Side-chain replacements in a nanobody against a Rhodospirillales short-chain dehydrogenase/reductase

The starting design was a 119-residue nanobody that engaged a short-chain dehydrogenase/reductase (SDR) from Rhodospirillales mainly through CDR2 and CDR3. All structures and binding effects were predicted computationally, not measured.

Target: MKPVTSADGIVWITGASSGIGRALAEAHVAQGWRVAITARREAELRALAETHPSRIIVAPADVTDPDSVREAVNTITRDGPIARAILNAGTYERDTAETFTADRLRRQVELNLLGTARGLELVMPAMIARKRGQIALMSSLAGLAGLPGSVSYSATKAALIATAEALKFDLDRHGVAISAICPGFVKSPLTANNRFPMPFLMETDAAARAILRGLDAGRFLIAFPEGLARPLRILRLLPHAAFFPLVARFTGSRTPGRAEPDPES

Starting nanobody: QVKLQESGGGLVQPGGSLRLSCASSVPIDRFPNVGWYRQAPGKQRELVAGIFAFDFRAYADSVKGRFTISRDDAKNTVFLQMNSLTTEDTAVYYCNAVELDYGDETEYWGQGTQVTVSS

Co-folded model of the target and the binder:
Amino acid sequence: MKPVTSADGIVWITGASSGIGRALAEAHVAQGWRVAITARREAELRALAETHPSRIIVAPADVTDPDSVREAVNTITRDGPIARAILNAGTYERDTAETFTADRLRRQVELNLLGTARGLELVMPAMIARKRGQIALMSSLAGLAGLPGSVSYSATKAALIATAEALKFDLDRHGVAISAICPGFVKSPLTANNRFPMPFLMETDAAARAILRGLDAGRFLIAFPEGLARPLRILRLLPHAAFFPLVARFTGSRTPGRAEPDPES
Amino acid sequence: QVKLQESGGGLVQPGGSLRLSCASSVPIDRFPNVGWYRQAPGKQRELVAGIFAFDFRAYADSVKGRFTISRDDAKNTVFLQMNSLTTEDTAVYYCNAVELDYGDETEYWGQGTQVTVSS
């Protein structure tokens, strides 16, 4: 299956006003793509579009609102077909056994899983009809294994990987590629120039280049950085008796049955 | 809006201790990253300590072993315990939080609290 190129149409990126999503938009512009960008904050999208005249289609939407997502796709497809969709919009809320509620899970399901599904349902039929397209679902290394402090988040990101896996069997018959993207830690703009001993912290532009390389190669699983992704994937092959102690040591999350203490108490 | 308010700064002798607090007007559970930055006169702002997604904690090399970051989600507060202070720790200390909302990252900053270490 030949990967899509800018000659096949538009790349659509959700969650595109900042972070990895913005870096992906800029990297695709640099490759000669026409790029459609979607986020809730229209002013931030237009500010990005102004730095790339004639290259960017501004299509604001709230991924929890099906009508707004459909209108964004309608706006984009007036200019040409969507050849590549990178469904990146999502959220993170920290939770543990002590703070977990079904409502916290529901909020993350609504954004991370259903918000992604709304974009997916709008792009797949046309790609299937054309026998051409590429879809990428933004998951996380937390989707490859349950990680501390991320009960609901890990669940939603694992669901996205399973979704991509199941769809691949069908989409391959239609010449449509699908990927799951699993980033590790990525720098914020403020920390870009600071030396900080956080292992495997990536710049947003480096993360975007890793994603583009994986997409251009037609890889299913795009997990990075490799120094973190490969050990985590190997750990998932181990018996759970080895898995849990190793993840706890790596993350520093082994707590002797107490919430982290206030230093004054 | 989100408001972050630092407290606990002041004047302290070398070898002393201070505890900084950062109170949030909203639940801090919504922030994948929370942390403390500092800026000394004429220098760039630097990250001192952070609590990141998946409860990962990291410290600048210059403060490792002396500073401890913690969070109390019930009080919506992030703390920085600073021990064995030296004159090189003199700076304005800022609380920072990063939110991931619908794919958008938003940074929030406190106004800062001065820490002065002098004999």

Numbering is sequential along each chain, not by an antibody scheme. Binder Phe52, Phe54 and Phe56 in CDR2 rested on a largely hydrophobic target surface including Leu147, Phe185, Phe196 and Met198. CDR3 ran along target Ser17, Ser18, Arg40 and Gly90, while Asp29 in CDR1 paired with target Arg104. Each candidate was built on, and compared with, the best design so far, called the current lead.

1. With p.Ala53Pro in CDR2 and p.Leu100Trp in CDR3, predicted binding was improved. Pro53 touched target Tyr92, as alanine had. Trp100 kept the backbone hydrogen bond to target Thr91 and lay against Tyr92. A stiffer loop or the larger aromatic surface may have helped. This candidate became the current lead.

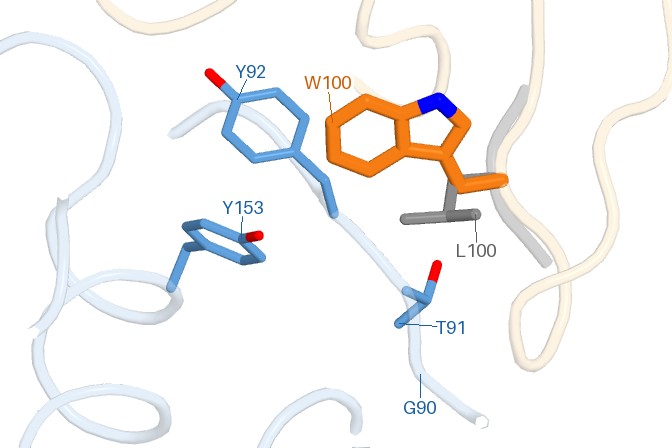
p.Leu100Trp near target Gly90, Thr91 and Tyr92, with the old side chain gray, the new one orange and target residues blue. In every panel, a dashed line is a polar contact in that particular model; some don't hold up in repeat predictions, and the text doesn't count them.

2. The replacements p.Phe52Tyr and p.Phe54Arg in CDR2, with p.Asp104Lys in CDR3, greatly reduced predicted binding. No reliable binding mode emerged. Phe52 had covered target Phe196 and Met198, Phe54 had sat among Ala142, Leu147 and Tyr153, and Asp104 had hydrogen-bonded to Ser17. Placing charged arginine in hydrophobic surroundings was one plausible cause.

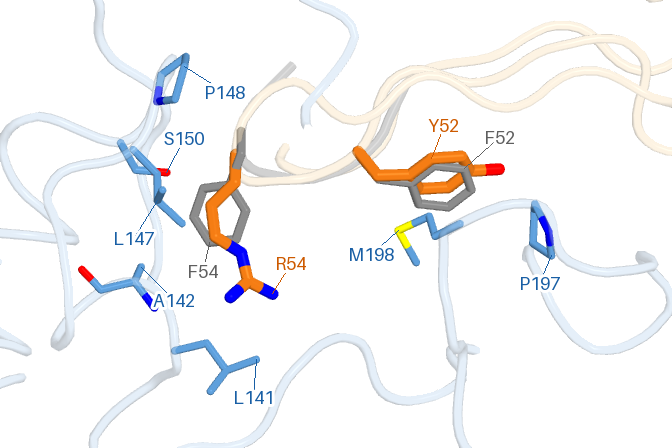
p.Phe54Arg and p.Phe52Tyr near target Ala142, Leu147, Ser150 and Met198.

3. On its own, p.Pro53Gly in CDR2 made the modelled interface deteriorate sharply. Proline had rested against target Tyr92; with glycine, the complex could not be placed with confidence. Because alanine had been tolerated, losing the side chain altogether and loosening the loop probably explained the result.

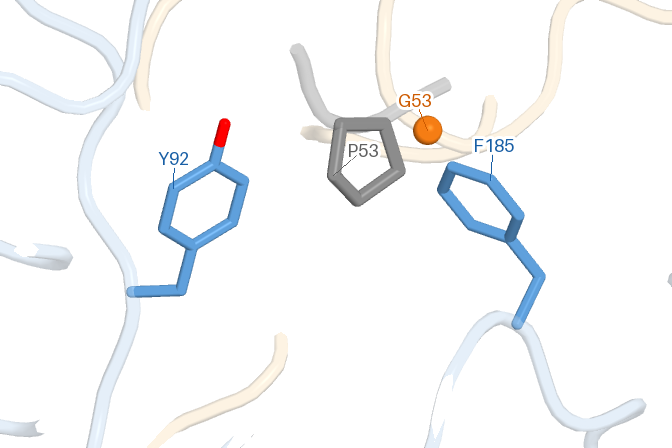
p.Pro53Gly near target Tyr92 and Phe185.

4. Combining p.Ala58Gly in CDR2 with p.Tyr102Asn and p.Glu105Phe in CDR3 improved the modelled interface. Gly58 gave up most of alanine's contact with target Phe196. Asn102 lost tyrosine's contacts with target Val63 and Thr64 but hydrogen-bonded to Asp62. Phe105 traded hydrogen bonds to target Ser18 and Ser188 for packing against them, Gly19 and Leu190, plus a backbone hydrogen bond to Arg41. Either CDR3 change could have contributed, and all three replacements entered the current lead.

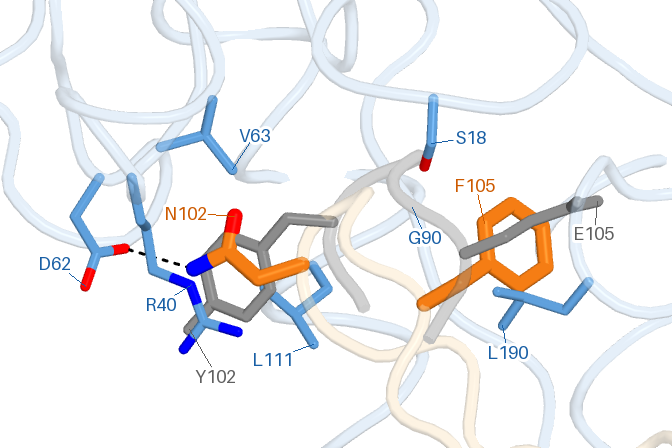
p.Tyr102Asn and p.Glu105Phe near target Ser18, Arg40, Asp62 and Leu190.

5. Predicted binding was reduced by p.Asp55Tyr and p.Tyr59Gly in CDR2 together with p.Asp101Tyr in CDR3. The aspartates had formed salt bridges with target Arg94 and Arg40, respectively. Tyr55 offered Arg94 a hydrogen bond and packing instead, and Tyr101 leaned on Arg40 and Leu111, apparently too little to replace charge pairing. Position 59 remained peripheral.

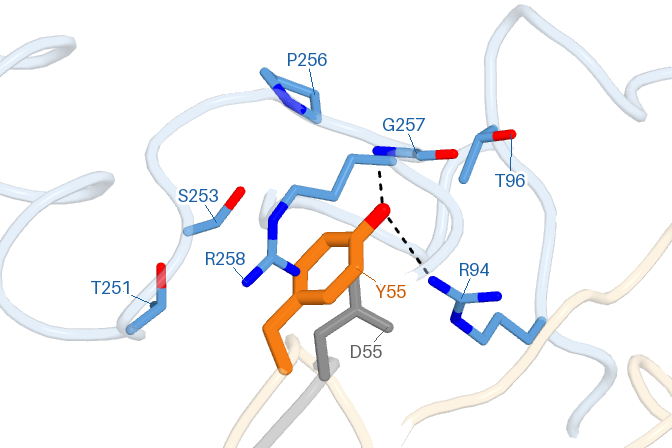
p.Asp55Tyr near target Arg94, Thr96 and Pro256.

6. Three CDR3 replacements, p.Trp100Leu, p.Asn102Asp and p.Phe105Asp, caused the modelled interface to deteriorate. Leu100 lost tryptophan's packing along target Gly90 to Tyr92. Asp102 exchanged the hydrogen bond to target Asp62 for a salt bridge with Arg40, while binder Asp104 lost its own. Asp105 hydrogen-bonded to target Ser188 but no longer covered Ser18 and Gly19. Lost packing and crowded negative charges were both possible causes.

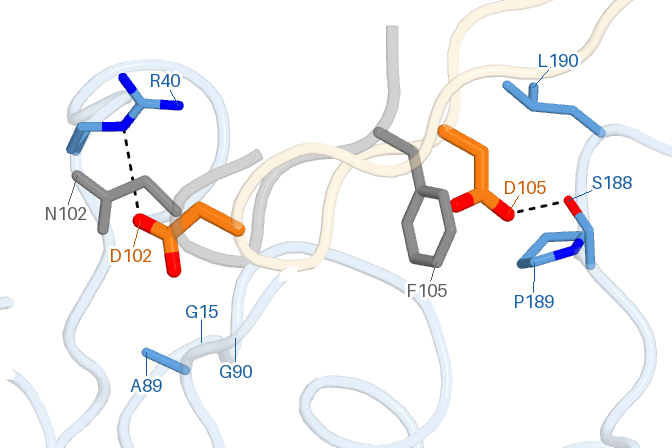
p.Asn102Asp and p.Phe105Asp near target Arg40, Gly90, Ser188 and Leu190.

7. The single CDR1 replacement p.Asn33Asp improved predicted binding. Asparagine had only grazed target Ser188 and Thr191, whereas aspartate hydrogen-bonded to Ser188 and touched Leu190. Binder Leu47 and Val98 also gained contacts along target Pro189 to Thr191, suggesting that the carboxylate helped seat this helical segment. Asp33 was carried forward.

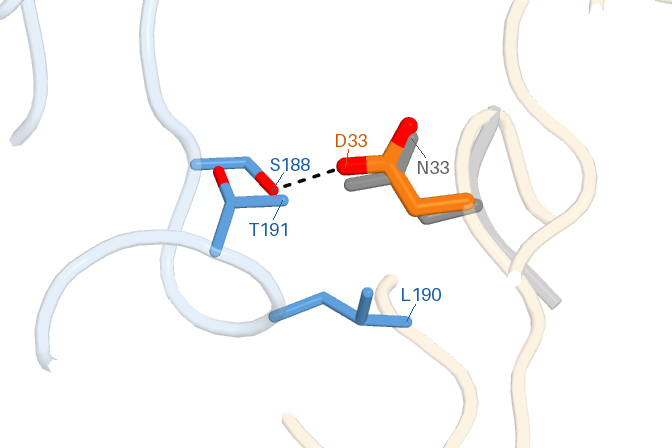
p.Asn33Asp near target Ser188, Leu190 and Thr191.

8. After p.Asp104Glu and p.Glu107Gln in CDR3, predicted binding was essentially unchanged. Glu104 lost the hydrogen bond to target Ser17 but kept the salt bridges with Arg40 and Arg41 and reached their backbone. Gln107 stayed against target Pro189 and added a hydrogen bond to its backbone. Either acid appeared to suit position 104, and the current lead was retained.

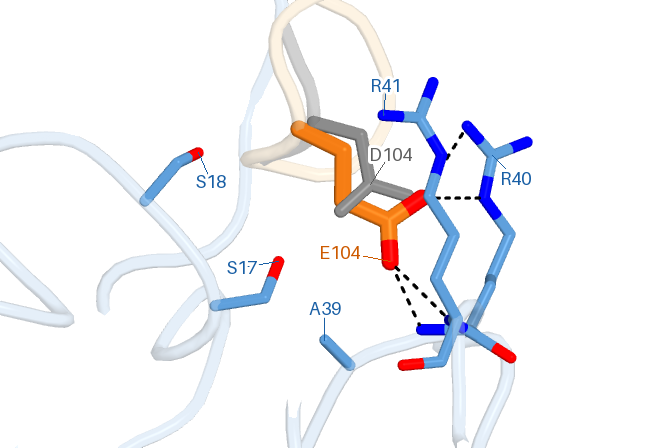
p.Asp104Glu near target Ser17, Arg40 and Arg41.

9. A large reduction in predicted binding followed p.Phe56Tyr in CDR2 with p.Trp100Thr and p.Asp104Asn in CDR3. Tyr56 preserved most of phenylalanine's packing. Thr100 hydrogen-bonded to target Thr91 but lacked tryptophan's broad contact with that loop. Asn104 still bonded to target Ser17 but could not form salt bridges with Arg40 and Arg41. The CDR3 losses seemed the likelier explanation.

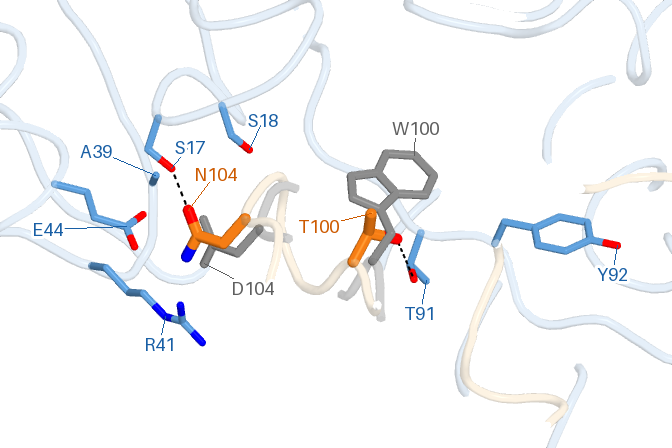
p.Asp104Asn and p.Trp100Thr near target Ser17, Arg41, Thr91 and Tyr92.

10. With p.Trp100Ser and p.Asp101Gln in CDR3, the modelled interface deteriorated. Ser100 kept only the backbone hydrogen bond to target Thr91. Neutral Gln101 lost aspartate's salt bridge and backbone hydrogen bond with target Arg40 and made little contact of its own. Both bulk and charge had been removed, and either could have mattered.

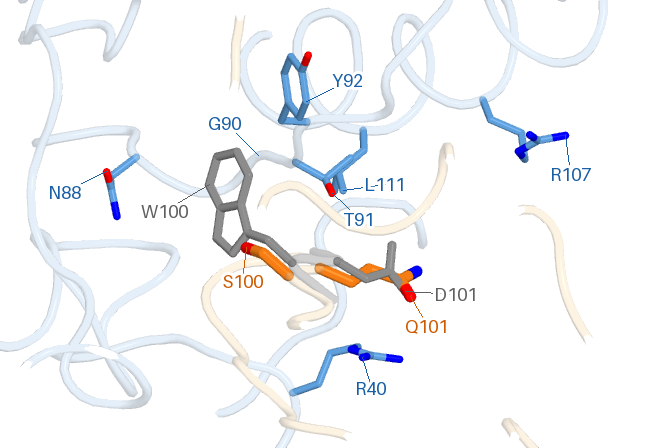
p.Trp100Ser and p.Asp101Gln near target Arg40, Gly90, Thr91 and Tyr92.

11. The candidate carrying p.Phe52Tyr and p.Asp55Asn in CDR2 and p.Asp104Gly in CDR3 showed reduced predicted binding. Tyr52 lost contact with target Phe196, and Asn55 held Arg94 by a hydrogen bond rather than a salt bridge. Gly104 gave up target Arg40 and Arg41, bonding to Ser18 through its backbone. The nanobody shifted, perhaps because acidic anchors had gone from both loops.

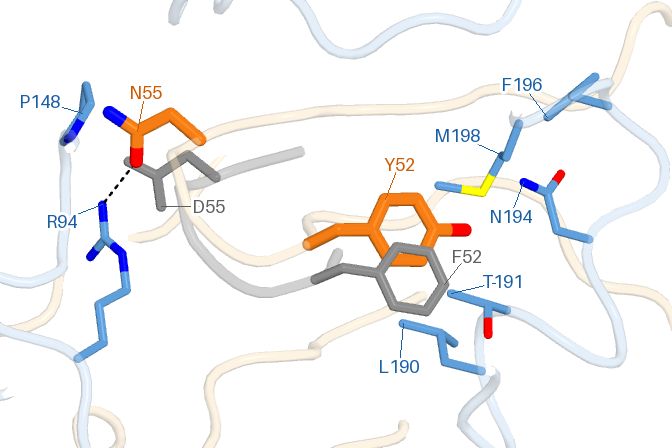
p.Phe52Tyr and p.Asp55Asn near target Arg94, Leu190, Phe196 and Met198.

12. Predicted binding was reduced when CDR3 received p.Asn102Gly, p.Gly103Ser and p.Phe105Glu. Gly102 lost the hydrogen bonds to target Asp62 and Gly90. Ser103 added contacts with target Gly15 and Ala89, but Glu105 retained only Ser18 from the surface phenylalanine had covered. The binder moved and its Asp33 left target Ser188, so the cost may have extended beyond CDR3.

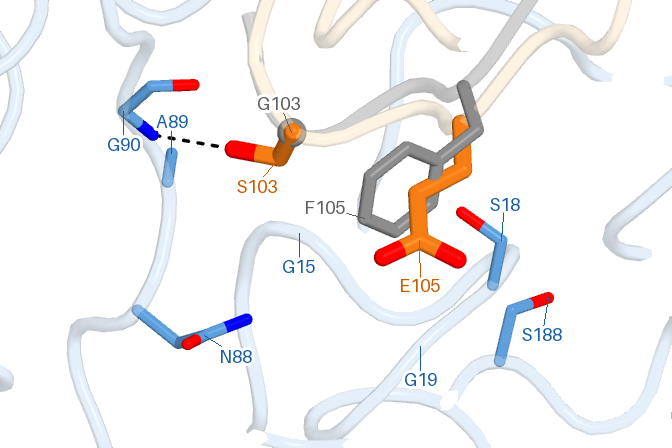
p.Gly103Ser and p.Phe105Glu near target Gly15, Ser18, Ala89 and Ser188.

13. Introducing p.Pro53Tyr in CDR2 with p.Asn102Phe and p.Asp104Thr in CDR3 made the modelled interface deteriorate. Tyr53 touched target Tyr92 and Phe185, as proline had. Phe102 reached target Val63 but could not hydrogen-bond to Asp62, and Thr104 bonded to Ser18 in place of the arginine salt bridges. The added aromatic bulk apparently did not offset these polar losses.

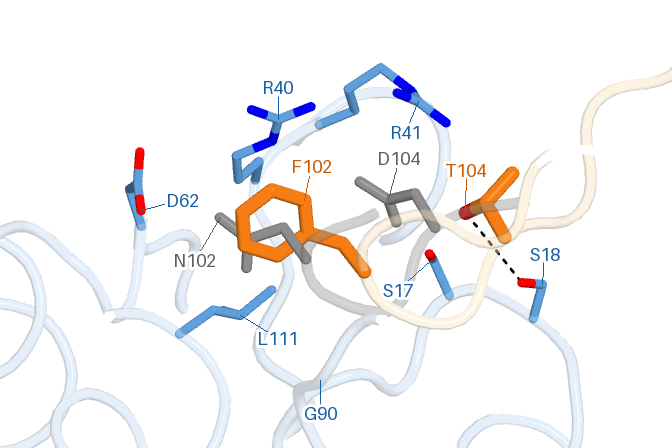
p.Asn102Phe and p.Asp104Thr near target Ser18, Arg40, Arg41 and Asp62.

14. Tested alone, p.Asn102Asp in CDR3 reduced predicted binding. Aspartate gained a salt bridge with target Arg40 but lost contact with Asp62 and Leu111. As in candidate 6, binder Asp101 lost its backbone hydrogen bond to Arg40, and Asp104 its salt bridge. The extra carboxylate probably competed with these neighbours and was a poor partner for acidic Asp62.

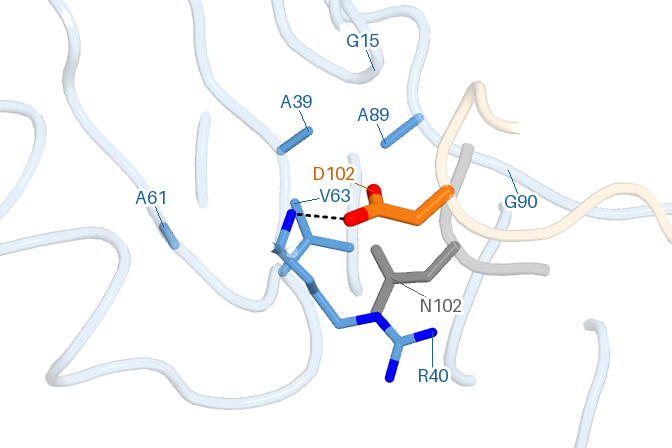
p.Asn102Asp near target Arg40, Val63 and Gly90.

15. Together, p.Asp29Lys in CDR1, p.Ile51Asp in CDR2 and p.Phe105Met in CDR3 markedly reduced predicted binding. Lys29 lost the salt bridges with target Arg94 and Arg104 and brought a positive charge close to the latter, a likely penalty. Met105 kept much of phenylalanine's packing. Neither residue at position 51 contacted the target steadily, so any effect there was not explained by contacts.

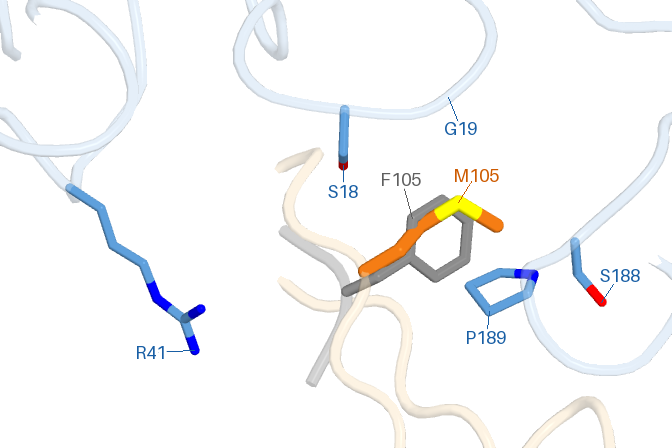
p.Phe105Met near target Ser18, Gly19, Ser188 and Pro189.

16. With p.Pro32Trp in CDR1, p.Arg57Ile in CDR2 and p.Glu107Gln in CDR3, the modelled interface improved. Trp32 extended proline's contact with target Tyr92 to Tyr153, although binder Trp100 lost its packing against Tyr92. Ile57 gave up target Thr255 and a salt bridge with Glu260 and rested on Arg258. Gln107 again hydrogen-bonded to the backbone of target Pro189. The added aromatic contact may have helped, but no replacement was isolated. All three were kept.

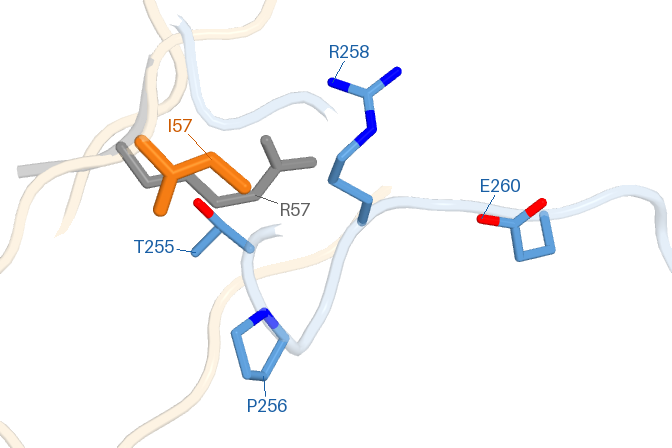
p.Arg57Ile near target Thr255, Arg258 and Glu260.

Candidate 16 was the best design overall, with a confidently modelled interface and predicted binding greatly improved over the start. It carried p.Pro32Trp, p.Asn33Asp, p.Ala53Pro, p.Arg57Ile, p.Ala58Gly, p.Leu100Trp, p.Tyr102Asn, p.Glu105Phe and p.Glu107Gln.

Final nanobody: QVKLQESGGGLVQPGGSLRLSCASSVPIDRFWDVGWYRQAPGKQRELVAGIFPFDFIGYADSVKGRFTISRDDAKNTVFLQMNSLTTEDTAVYYCNAVEWDNGDFTQYWGQGTQVTVSS

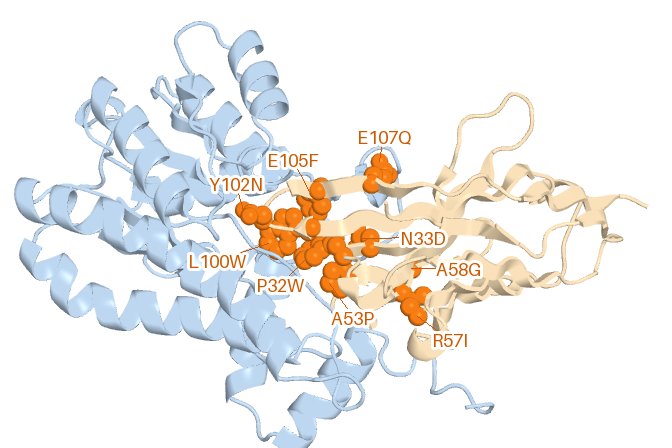
The final complex, with the target pale blue, the binder pale orange and side chains that differ from the start as orange spheres.

The predictions favored a binder that met the target's arginines with acids: Asp29 and Asp55 at Arg94, Asp29 also at Arg104, Asp101 at Arg40, and Asp or Glu at 104 between Arg40 and Arg41. They favored large nonpolar side chains elsewhere: Phe52, Phe54 and Phe56 over the target surface from Leu147 to Phe185 and Met198, Trp32 against Tyr92 and Tyr153, Trp100 along Gly90 and Thr91, and Phe105 across Ser18 and Pro189. Most of these preferences were inferred from combined replacements.

Single replacements gave the clearest guidance, favoring Asp33 beside target Ser188, proline over glycine at 53, and neutral Asn102 over aspartate beside target Asp62. On these predictions, a design should avoid neutralizing or reversing the acidic anchors, putting charge at 54, shrinking Trp100, loosening CDR2 at 53, or crowding another acid against target Arg40.